Today's target is the Stage 0 sporulation protein A homolog from the Terrabacteria group, whose namesake is a response regulator, a protein that helps bacteria switch genes on and off. Everything I say about structures and outcomes here comes from a model's predictions; none of it has been measured in an experiment.

Here is the target chain, and the sequence shown may be just one domain of the protein: MRILLVEDELRMAQALCELLRQEKDEVDHFADGLEGLEAIETGIYDVVILDVMLPHMNGFEIVKRARQKGIHTPVLMLTAKGEVDDKVMGLDCGADDYLTKPFATKELLARIRALTRRQTGDIDGLLHFGDITLNTHTLTLSCNENSVKLSEKEFHILEYLIANQGQILTREQLALKIWGYDSEAEYNNVEVYISFTRRKLRFVNAKTEIKAIRGIGYELRDENV

The site is built mainly from a helical stretch, N188 to R202, flanked by R171 from another helix and by strand and loop residues from K211 to Y218. Two features stand out. One is positive charge, from R171, R198, R199, R202, K211 and R214. The other is a small nonpolar patch around V192 and F196, with Y193 beside it. E191 is the acidic exception, and it sits close to much of what follows.

The binder is a minibinder of 91 residues, and this is where it starts: MEKYIDEFYGYDLTDEEAKELFKEAAASINKAPADDDELREFQAEWANAFIEKFGLDRETIRELFAKNIKFSDEQLEDFENQLDVFFAYLQ

Predicted complex (target, then binder):
């Protein structure tokens, strides 16, 4: 999973990043509310862990603005005592769950897993779209009786496209998902990796294809639809 | 839009027949390019197709594309960088 952490207390943020990376997750961290909002708006994250009290924009406002822009990424709010009571009584900001500080590591992980299980709906680690199956444990693409191993980047492209089926993903979204925020120099590479991913789809004789939508981005299409 | 690349994969073309098909596809992109992103996507797909089927090296692909695609100076530099990434990934 790719996780966004927006937390201004740097020692906590570092500890949380280490914890989540031990769980084999990719984590991007921002200490600023406005940067956090910009990151959420990319649409590349599977879950957002969001502190309420942040510089420049508080967490409740961030979620509200993200929802107004149609971004429905699961959000787990990190709250201090009192902050939850005030917001629950007065406003529904659109967050999916709350966790009061201080919290147990196991509690955090359990809430993240609960929020993300609905995103895939796939308990056995298999993702399905059209005539293809993606095994998230083995990084294997299958179509009927054919299969092929994917590179990590090819896997993440297909995983991201499947998770967002019916949406057109921009090349900026793909670049950020694959390489993160430090990848601006890698911008020219999206088309190369899309091409290699299409090569794998052809190898397994899939009718499912990655379509380039002129002036917009890419989407996964089932040819039968 | 991409009927040329479908024809490339759908037939057992010789090197010269594939190059003629690419020339037709490049002529189409030269007449009505949508933007630099569409051009980059076109370049990547066709470069991969030639490498996959014929094993062309970097300089052969560069010459073939430069001969047939109307690049601006910036677009040509971008293509050169794309080829470097392409061949680094294949290693």
């Amino acid at each position: 999973m790719r996780i966004l952490l927006v937390e201004d207390e740097l020692r906590m943020a570092q500890a949380l990043c280490e914890l989540l990376r031990q769980e084999k997750d990719e984590v991007d961290h921002f200490a600023d509310g406005l940067e956090g909002l910009e990151a959420i708006e990319t649409g590349i994250y599977d879950v957002v862990i969001l502190d309420v009290m942040l510089p420049h924009m508080n967490g409740f406002e961030i979620v509200k603005r993200a929802r107004q822009k149609g971004i429905h990424t699961p959000v787990l709010m990190l709250t201090a005592k009192g902050e939850v009571d005030d917001k629950v009584m007065g406003l529904d900001c659109g967050a999916d769950d709350y966790l009061t500080k201080p919290f147990a590591t196991k509690e955090l992980l359990a809430r993240i897993r609960a929020l993300t299980r609905r995103q895939t709906g796939d308990i056995d680690g298999l993702l399905h779209f059209g005539d293809i199956t993606l095994n998230t444990h083995t990084l294997t693409l299958s179509c009927n009786e054919n299969s092929v191993k994917l590179s990590e980047k090819e896997f993440h492209i297909l995983e991201y496209l499947i998770a967002n089926q019916g949406q057109i993903l921009t090349r900026e979204q793909l670049a950020l998902k694959i390489w993160g925020y430090d990848s601006e120099a890698e911008y020219n590479n999206v088309e190369v990796y899309i091409s290699f991913t299409r090569r794998k789809l052809r190898f397994v004789n899939a009718k499912t294809e990655i379509k380039a939508i002129r002036g917009i981005g890419y989407e996964l299409r089932d040819e039968n639809v | 839009m991409e009927k040329y690349i479908d024809e490339f994969y759908g037939y057992d073309l010789t090197d010269e027949e594939a190059k003629e098909l690419f020339k037709e596809a490049a002529a189409s992109i030269n007449k009505a390019p949508a933007d630099d992103d569409e051009l980059r996507e076109f370049q990547a797909e066709w470069a991969n197709a030639f490498i996959e089927k014929f094993g062309l090296d970097r300089e052969t692909i560069r010459e073939l594309f430069a001969k047939n695609i109307k690049f601006s100076d910036e677009q040509l530099e971008d293509f050169e960088n794309q080829l470097d990434v392409f061949f680094a990934y294949l290693q």

Its helix 3 carries a row of acids toward the arginines: D37 to R171, E38 to R214, E41 and E45 to R198, E52 to R199 and R202. On the same helix, A44 lies against E191 and N48 reaches S195, R199 and F196. Helix 5 covers the nonpolar patch with Q82, V85, F86, Y89 and L90. From helix 1, Y9 meets R202. This is our first parent, and each variant is compared with the parent of the moment.

We begin on helix 5 with F86→I. Status of this edit: predicted affinity improves over the parent. F86 lies against the target's V192 and F196, and I86 touches the same two residues. The contact list therefore doesn't explain the gain, and a few contacts from E41 and N48 even disappear. One inference is that a smaller, nonaromatic side chain suits this patch better. The edit is carried forward, so the parent now has I86.

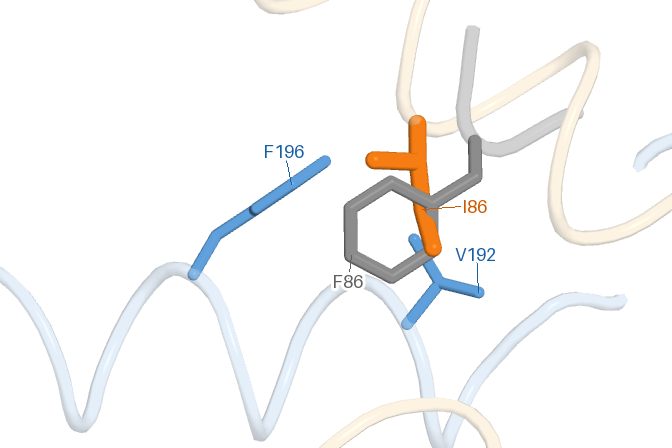
Binder edit F86→I beside target residues V192 and F196, with the old side chain in gray, the new one in orange and the target's residues in blue. Here and below, any dashes link polar atoms that lie close in one sampled model; the text counts only contacts that most of the models share.

The next variant makes two edits, E2→S on helix 1 and E38→D on helix 3. Relative to the parent, the pair seems to disfavor complex formation in the model. E2 forms a salt bridge with the target's K211, while S2 has no lasting contact. E38 forms a salt bridge with R214, and D38 hardly reaches it. Serine has no charge and aspartate is shorter than glutamate, so both edits plausibly weaken the pairing with basic residues. We can't say which matters more. The parent stays.

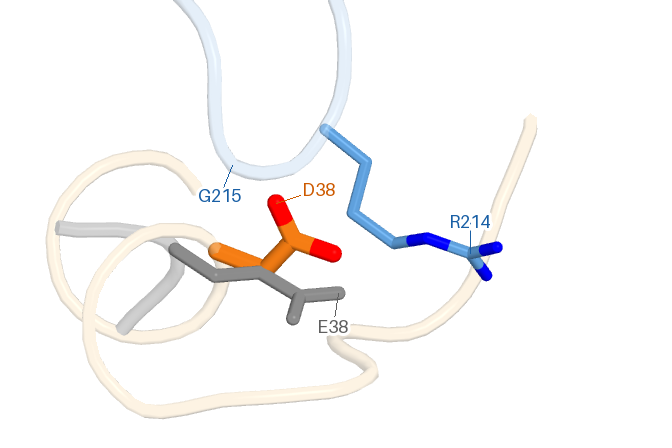
Binder edit E38→D beside target residues R214 and G215.

Now the middle of helix 3. The variant is A44→Y, and its predicted verdict is strongly destabilizing for binding. In the parent, A44 sits against the target's E191 and V192, and its backbone hydrogen-bonds to S195. With Y44, the model finds no placement of the complex it can trust, so there are no new contacts to interpret. The likely reason is size: a large ring replaces a very small side chain where the two proteins run close together. The parent stays.

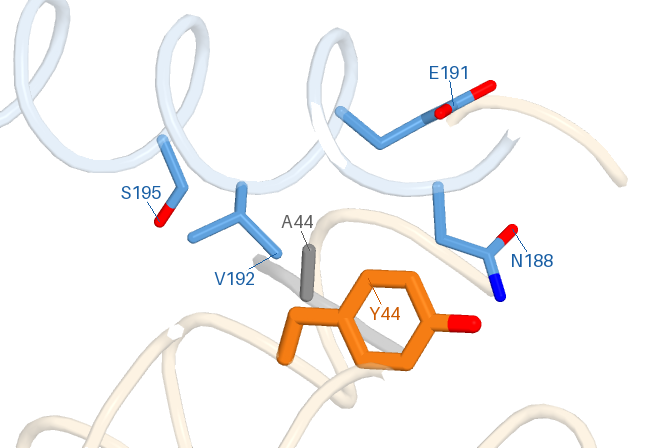
Binder edit A44→Y beside target residues N188, E191, V192 and S195.

Move to the start of helix 3, with D37→N. Status of this edit: predicted affinity is retained from the parent. D37 has a salt bridge with the target's R171, but its negative charge also lies close to E191. N37 keeps a hydrogen bond to R171 and has no charge. Perhaps losing the attraction to R171 is offset by losing the repulsion from E191. With no clear gain, the parent stays and keeps D37.

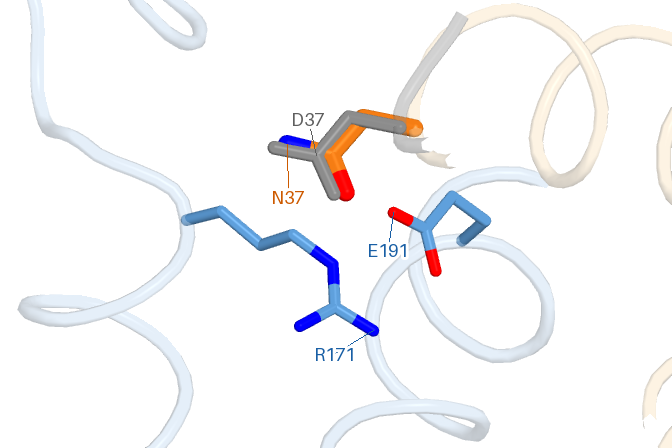
Binder edit D37→N beside target residues R171 and E191.

Same position, different chemistry: D37→M. Relative to the parent, this edit seems to favor complex formation in the model. M37 gives up the salt bridge with R171 and lies against the target's G217 and Y218 instead. Nearby, the binder's D35 gains a hydrogen bond to the backbone of G215. A reasonable inference is that a long nonpolar side chain finds useful packing here while avoiding a negative charge near E191. This edit is carried forward, so the parent now has M37 and I86.

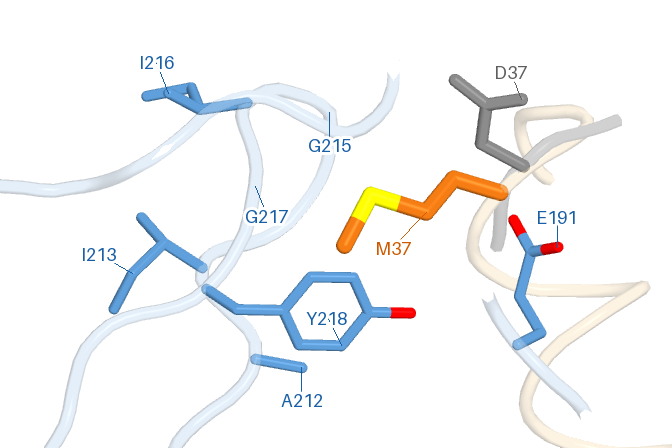
Binder edit D37→M beside target residues E191, A212, I213, G215, I216, G217 and Y218.

Further along helix 3, the variant is E45→D, and the predicted verdict is strongly destabilizing for binding. That is striking, because D45 still hydrogen-bonds to the target's S195 and still pairs with R198. What goes is the packing of E45 on S195, along with A44's contact with E191. The shorter acid may hold the helix less well, but the contacts explain only part of so large a drop. The parent stays, with E45.

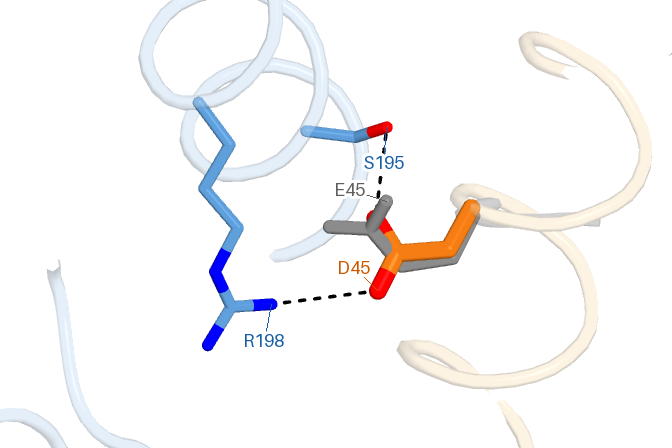
Binder edit E45→D beside target residues S195 and R198.

The same shortening of an acid, one turn earlier: E41→D. Status of this edit: predicted affinity is retained from the parent. E41 forms a salt bridge with the target's R198 and packs on Y218. D41 does both and adds a hydrogen bond to Y218, while E45 loses its packing on S195. Gain and loss may roughly cancel. The parent keeps E41 for now.

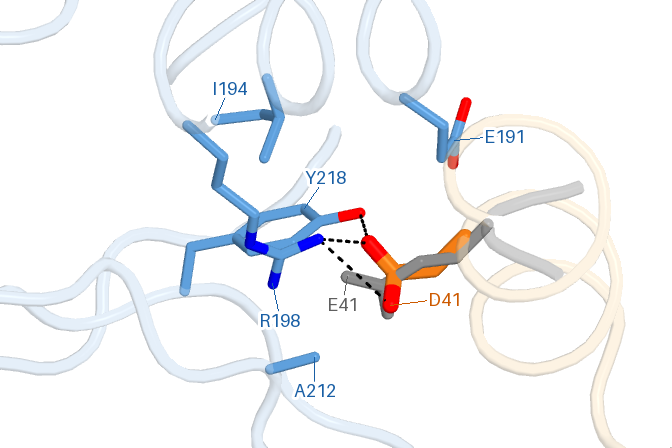
Binder edit E41→D beside target residues E191, I194, R198, A212 and Y218.

Back to helix 5 for V85→I. Relative to the parent, this edit seems to leave complex formation unaffected in the model. V85 touches only N189 on the target. I85, slightly larger, reaches N189, V192, Y193 and F196. That looks like a richer set of contacts, yet the prediction doesn't reward it, and the contacts don't tell us why. The parent stays, with V85.

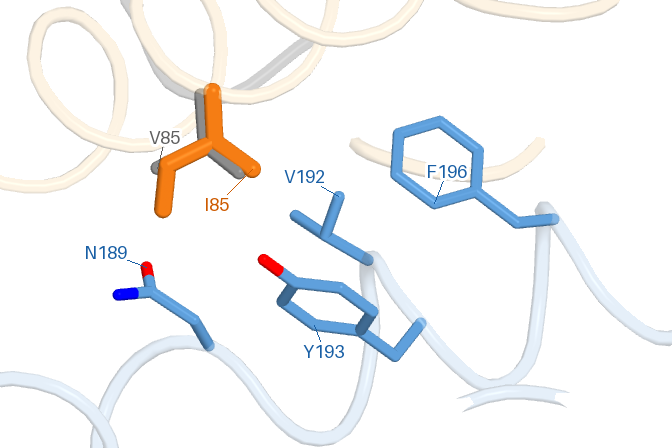
Binder edit V85→I beside target residues N189, V192, Y193 and F196.

One position over, the variant is I86→F, which restores the original residue in a parent that now has M37. The predicted verdict is destabilizing for binding. Again, both side chains lie against the target's V192 and F196. F86 even comes with some extra contacts elsewhere, from E41, N48 and Y89, though A44 loses V192. So the preference for isoleucine over phenylalanine appears in both directions, and the contact list still doesn't account for it. The aromatic ring may simply be too bulky here. The parent keeps I86.

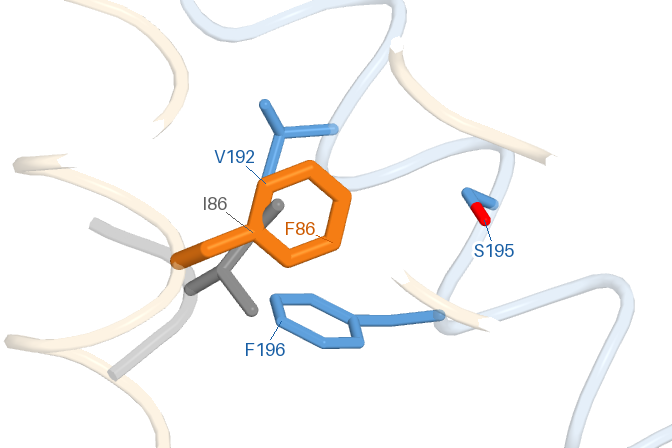
Binder edit I86→F beside target residues V192, S195 and F196.

Position 85 again, now with V85→H. Status of this edit: predicted affinity is diminished versus the parent. H85 keeps the packing on the target's N189 and adds a hydrogen bond to it, so on paper it gains a contact. The likely cost is polarity, since histidine is a polar ring placed beside a largely nonpolar patch. The parent stays.

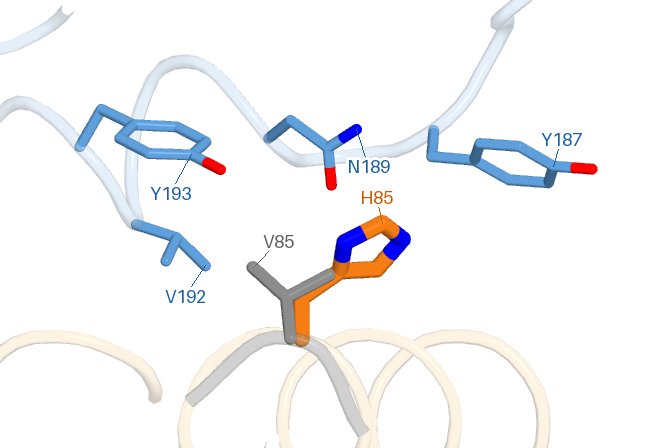
Binder edit V85→H beside target residues Y187, N189, V192 and Y193.

Next come two edits together on helix 3, R40→E and E52→D. Relative to the parent, the pair seems to strongly disfavor complex formation, and the model offers no reliable pose. In the parent, R40 lies against the target's E191, though it is also close to R171, a like charge. E52 pairs with R199. Turning R40 into an acid puts negative beside negative at E191, which is a plausible problem. Still, the edits arrive together, so neither can be blamed alone. The parent stays.

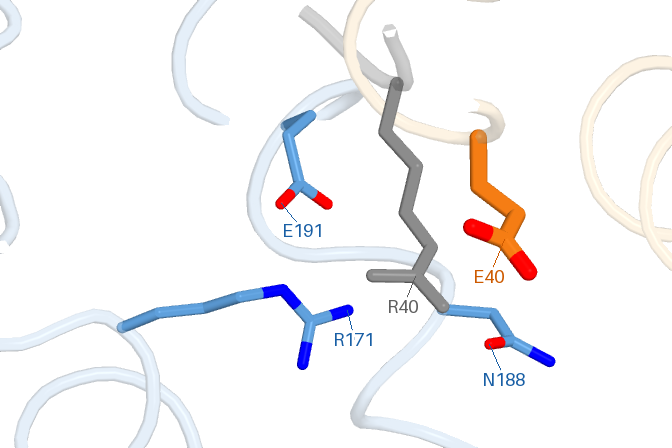
Binder edit R40→E, laid onto the parent's pose, beside target residues R171, N188 and E191.

The variant now is V85→F, and the predicted verdict is destabilizing for binding. F85 reaches the target's N189, V192 and Y193, where V85 meets only N189. Y89 and L90 pick up contacts too. More contacts, then, but a worse prediction. Bulk is the natural suspect, as an inference only. The parent keeps V85.

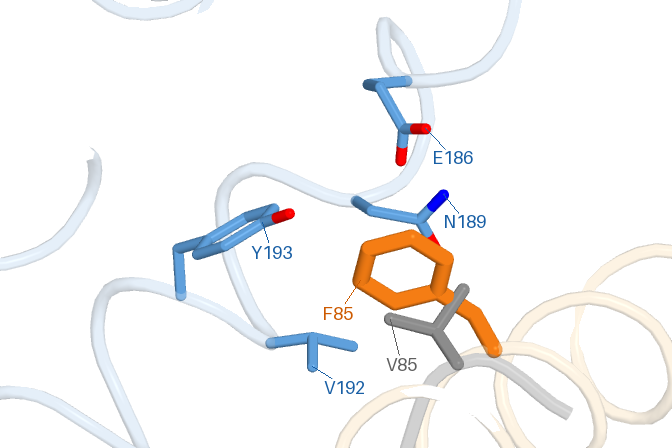
Binder edit V85→F beside target residues E186, N189, V192 and Y193.

Back to position 37, with M37→I. Status of this edit: predicted affinity is diminished versus the parent. M37 packs on the target's G217 and Y218. I37 leaves both and lies against R171, while D35 loses its hydrogen bond to the backbone of G215 and E52 loses its salt bridge with R199. Both side chains are nonpolar, so being greasy isn't enough; methionine's greater length probably matters. The parent stays.

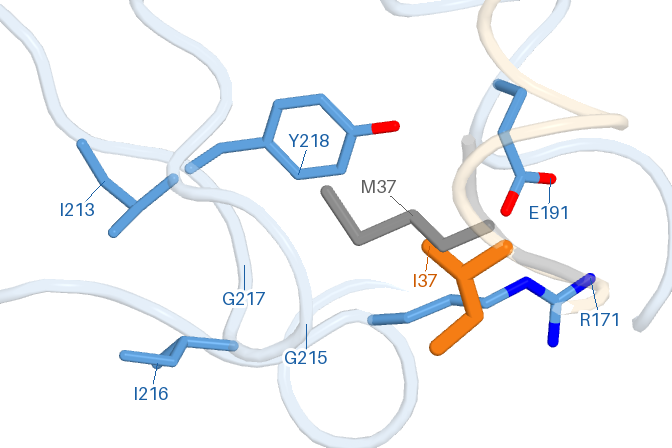
Binder edit M37→I beside target residues R171, E191, I213, G215, I216, G217 and Y218.

Here is another pair on helix 3, E41→D and N48→L. Relative to the parent, the pair seems to favor complex formation in the model. D41 keeps its salt bridge with the target's R198 and its packing on Y218, and adds a hydrogen bond to Y218. N48 gives up a hydrogen bond to S195, and L48 packs on S195, F196 and R199. E41→D made no difference by itself in the earlier parent, so the leucine may bring most of the gain, or the two may work together. Both are carried forward: the parent now has M37, D41, L48 and I86.

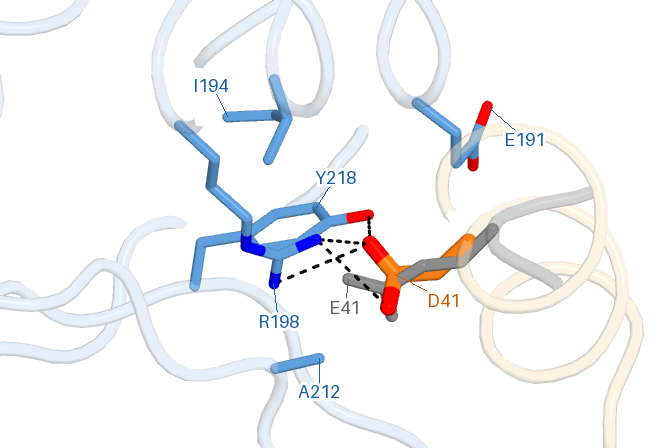
Binder edit E41→D beside target residues E191, I194, R198, A212 and Y218.

Now two acids are shortened at once, E45→D and E52→D. The predicted verdict is neutral for binding. D45 keeps S195 and R198 but loses the salt bridge with R202. D52 keeps its salt bridge with R199. Remember that E45→D was strongly unfavorable alone in an earlier parent. Here it is tolerated, perhaps because the surroundings have changed or because D52 compensates; we can't separate the two. The parent stays, with both glutamates.

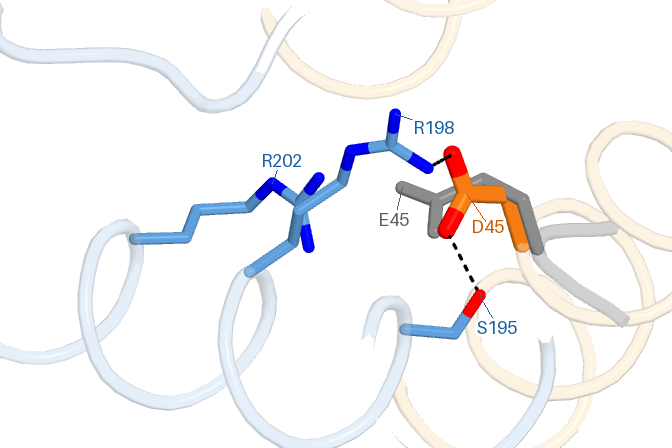
Binder edit E45→D beside target residues S195, R198 and R202.

Then A44→V with L48→A. Status of this pair: predicted affinity is strongly diminished versus the parent. V44 packs on the target's E191 and V192, but the backbone hydrogen bond from position 44 to S195 is gone. A48 hardly meets S195 and loses F196 and R199. Too much bulk at one position and too little at the other would fit, though the pair can't tell us how the damage divides. The parent stays.

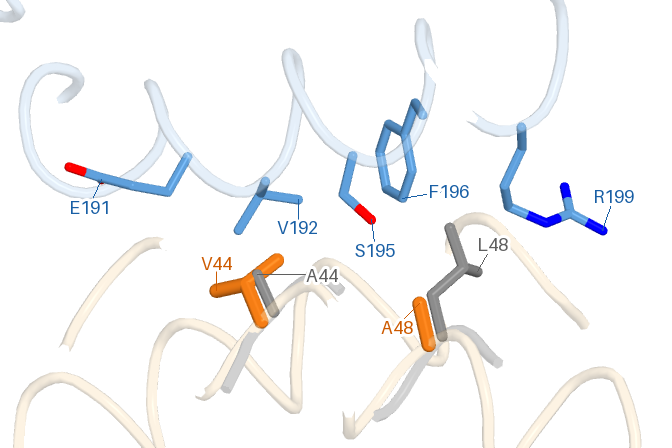
Binder edits A44→V and L48→A beside target residues E191, V192, S195, F196 and R199.

So the overall best is the variant that brought in D41 and L48, on top of I86 and M37. It is predicted to be far better than the starting design, with a confident modelled interface. Its sequence is: MEKYIDEFYGYDLTDEEAKELFKEAAASINKAPADDMELRDFQAEWALAFIEKFGLDRETIRELFAKNIKFSDEQLEDFENQLDVIFAYLQ

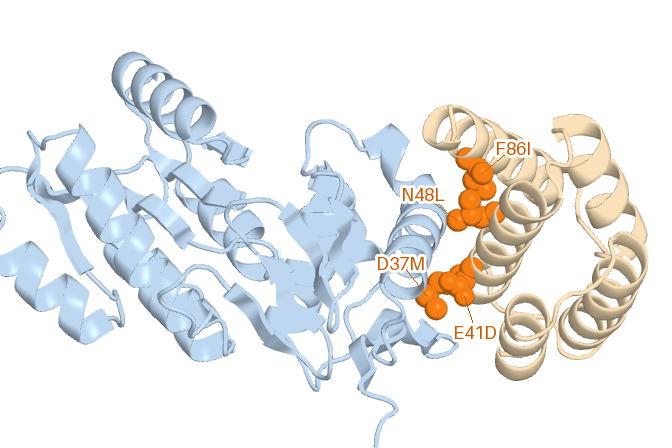
The whole final complex, with the target in pale blue, the binder in pale orange, and the side chains that differ from the start as orange spheres.

What does this target want from a binder? The predictions favor acids facing its basic residues: E2 toward K211, E38 toward R214, D41 and E45 toward R198, E52 toward R199. Length matters unevenly. Position 41 accepts aspartate, position 45 depends on its context, and positions 38 and 52 were only shortened alongside other edits.

Position 37 is the exception to the acidic rule. Near E191, the predictions favor a long nonpolar methionine over aspartate, asparagine or isoleucine. At 40, keeping arginine against E191 looks prudent, though its only test was a paired one.

Position 44 favors small alanine: tyrosine is predicted to be very harmful, and valine fares badly in a pair. Position 48 seems to want leucine over S195, F196 and R199, again judged only from pairs. On helix 5, position 86 favors isoleucine over phenylalanine, and position 85 favors a modest aliphatic, valine or isoleucine, over histidine or phenylalanine.

The things to avoid are bulk where the helices run close, an acid beside E191, and the assumption that more contacts mean a better binder. At position 85, the predictions say otherwise.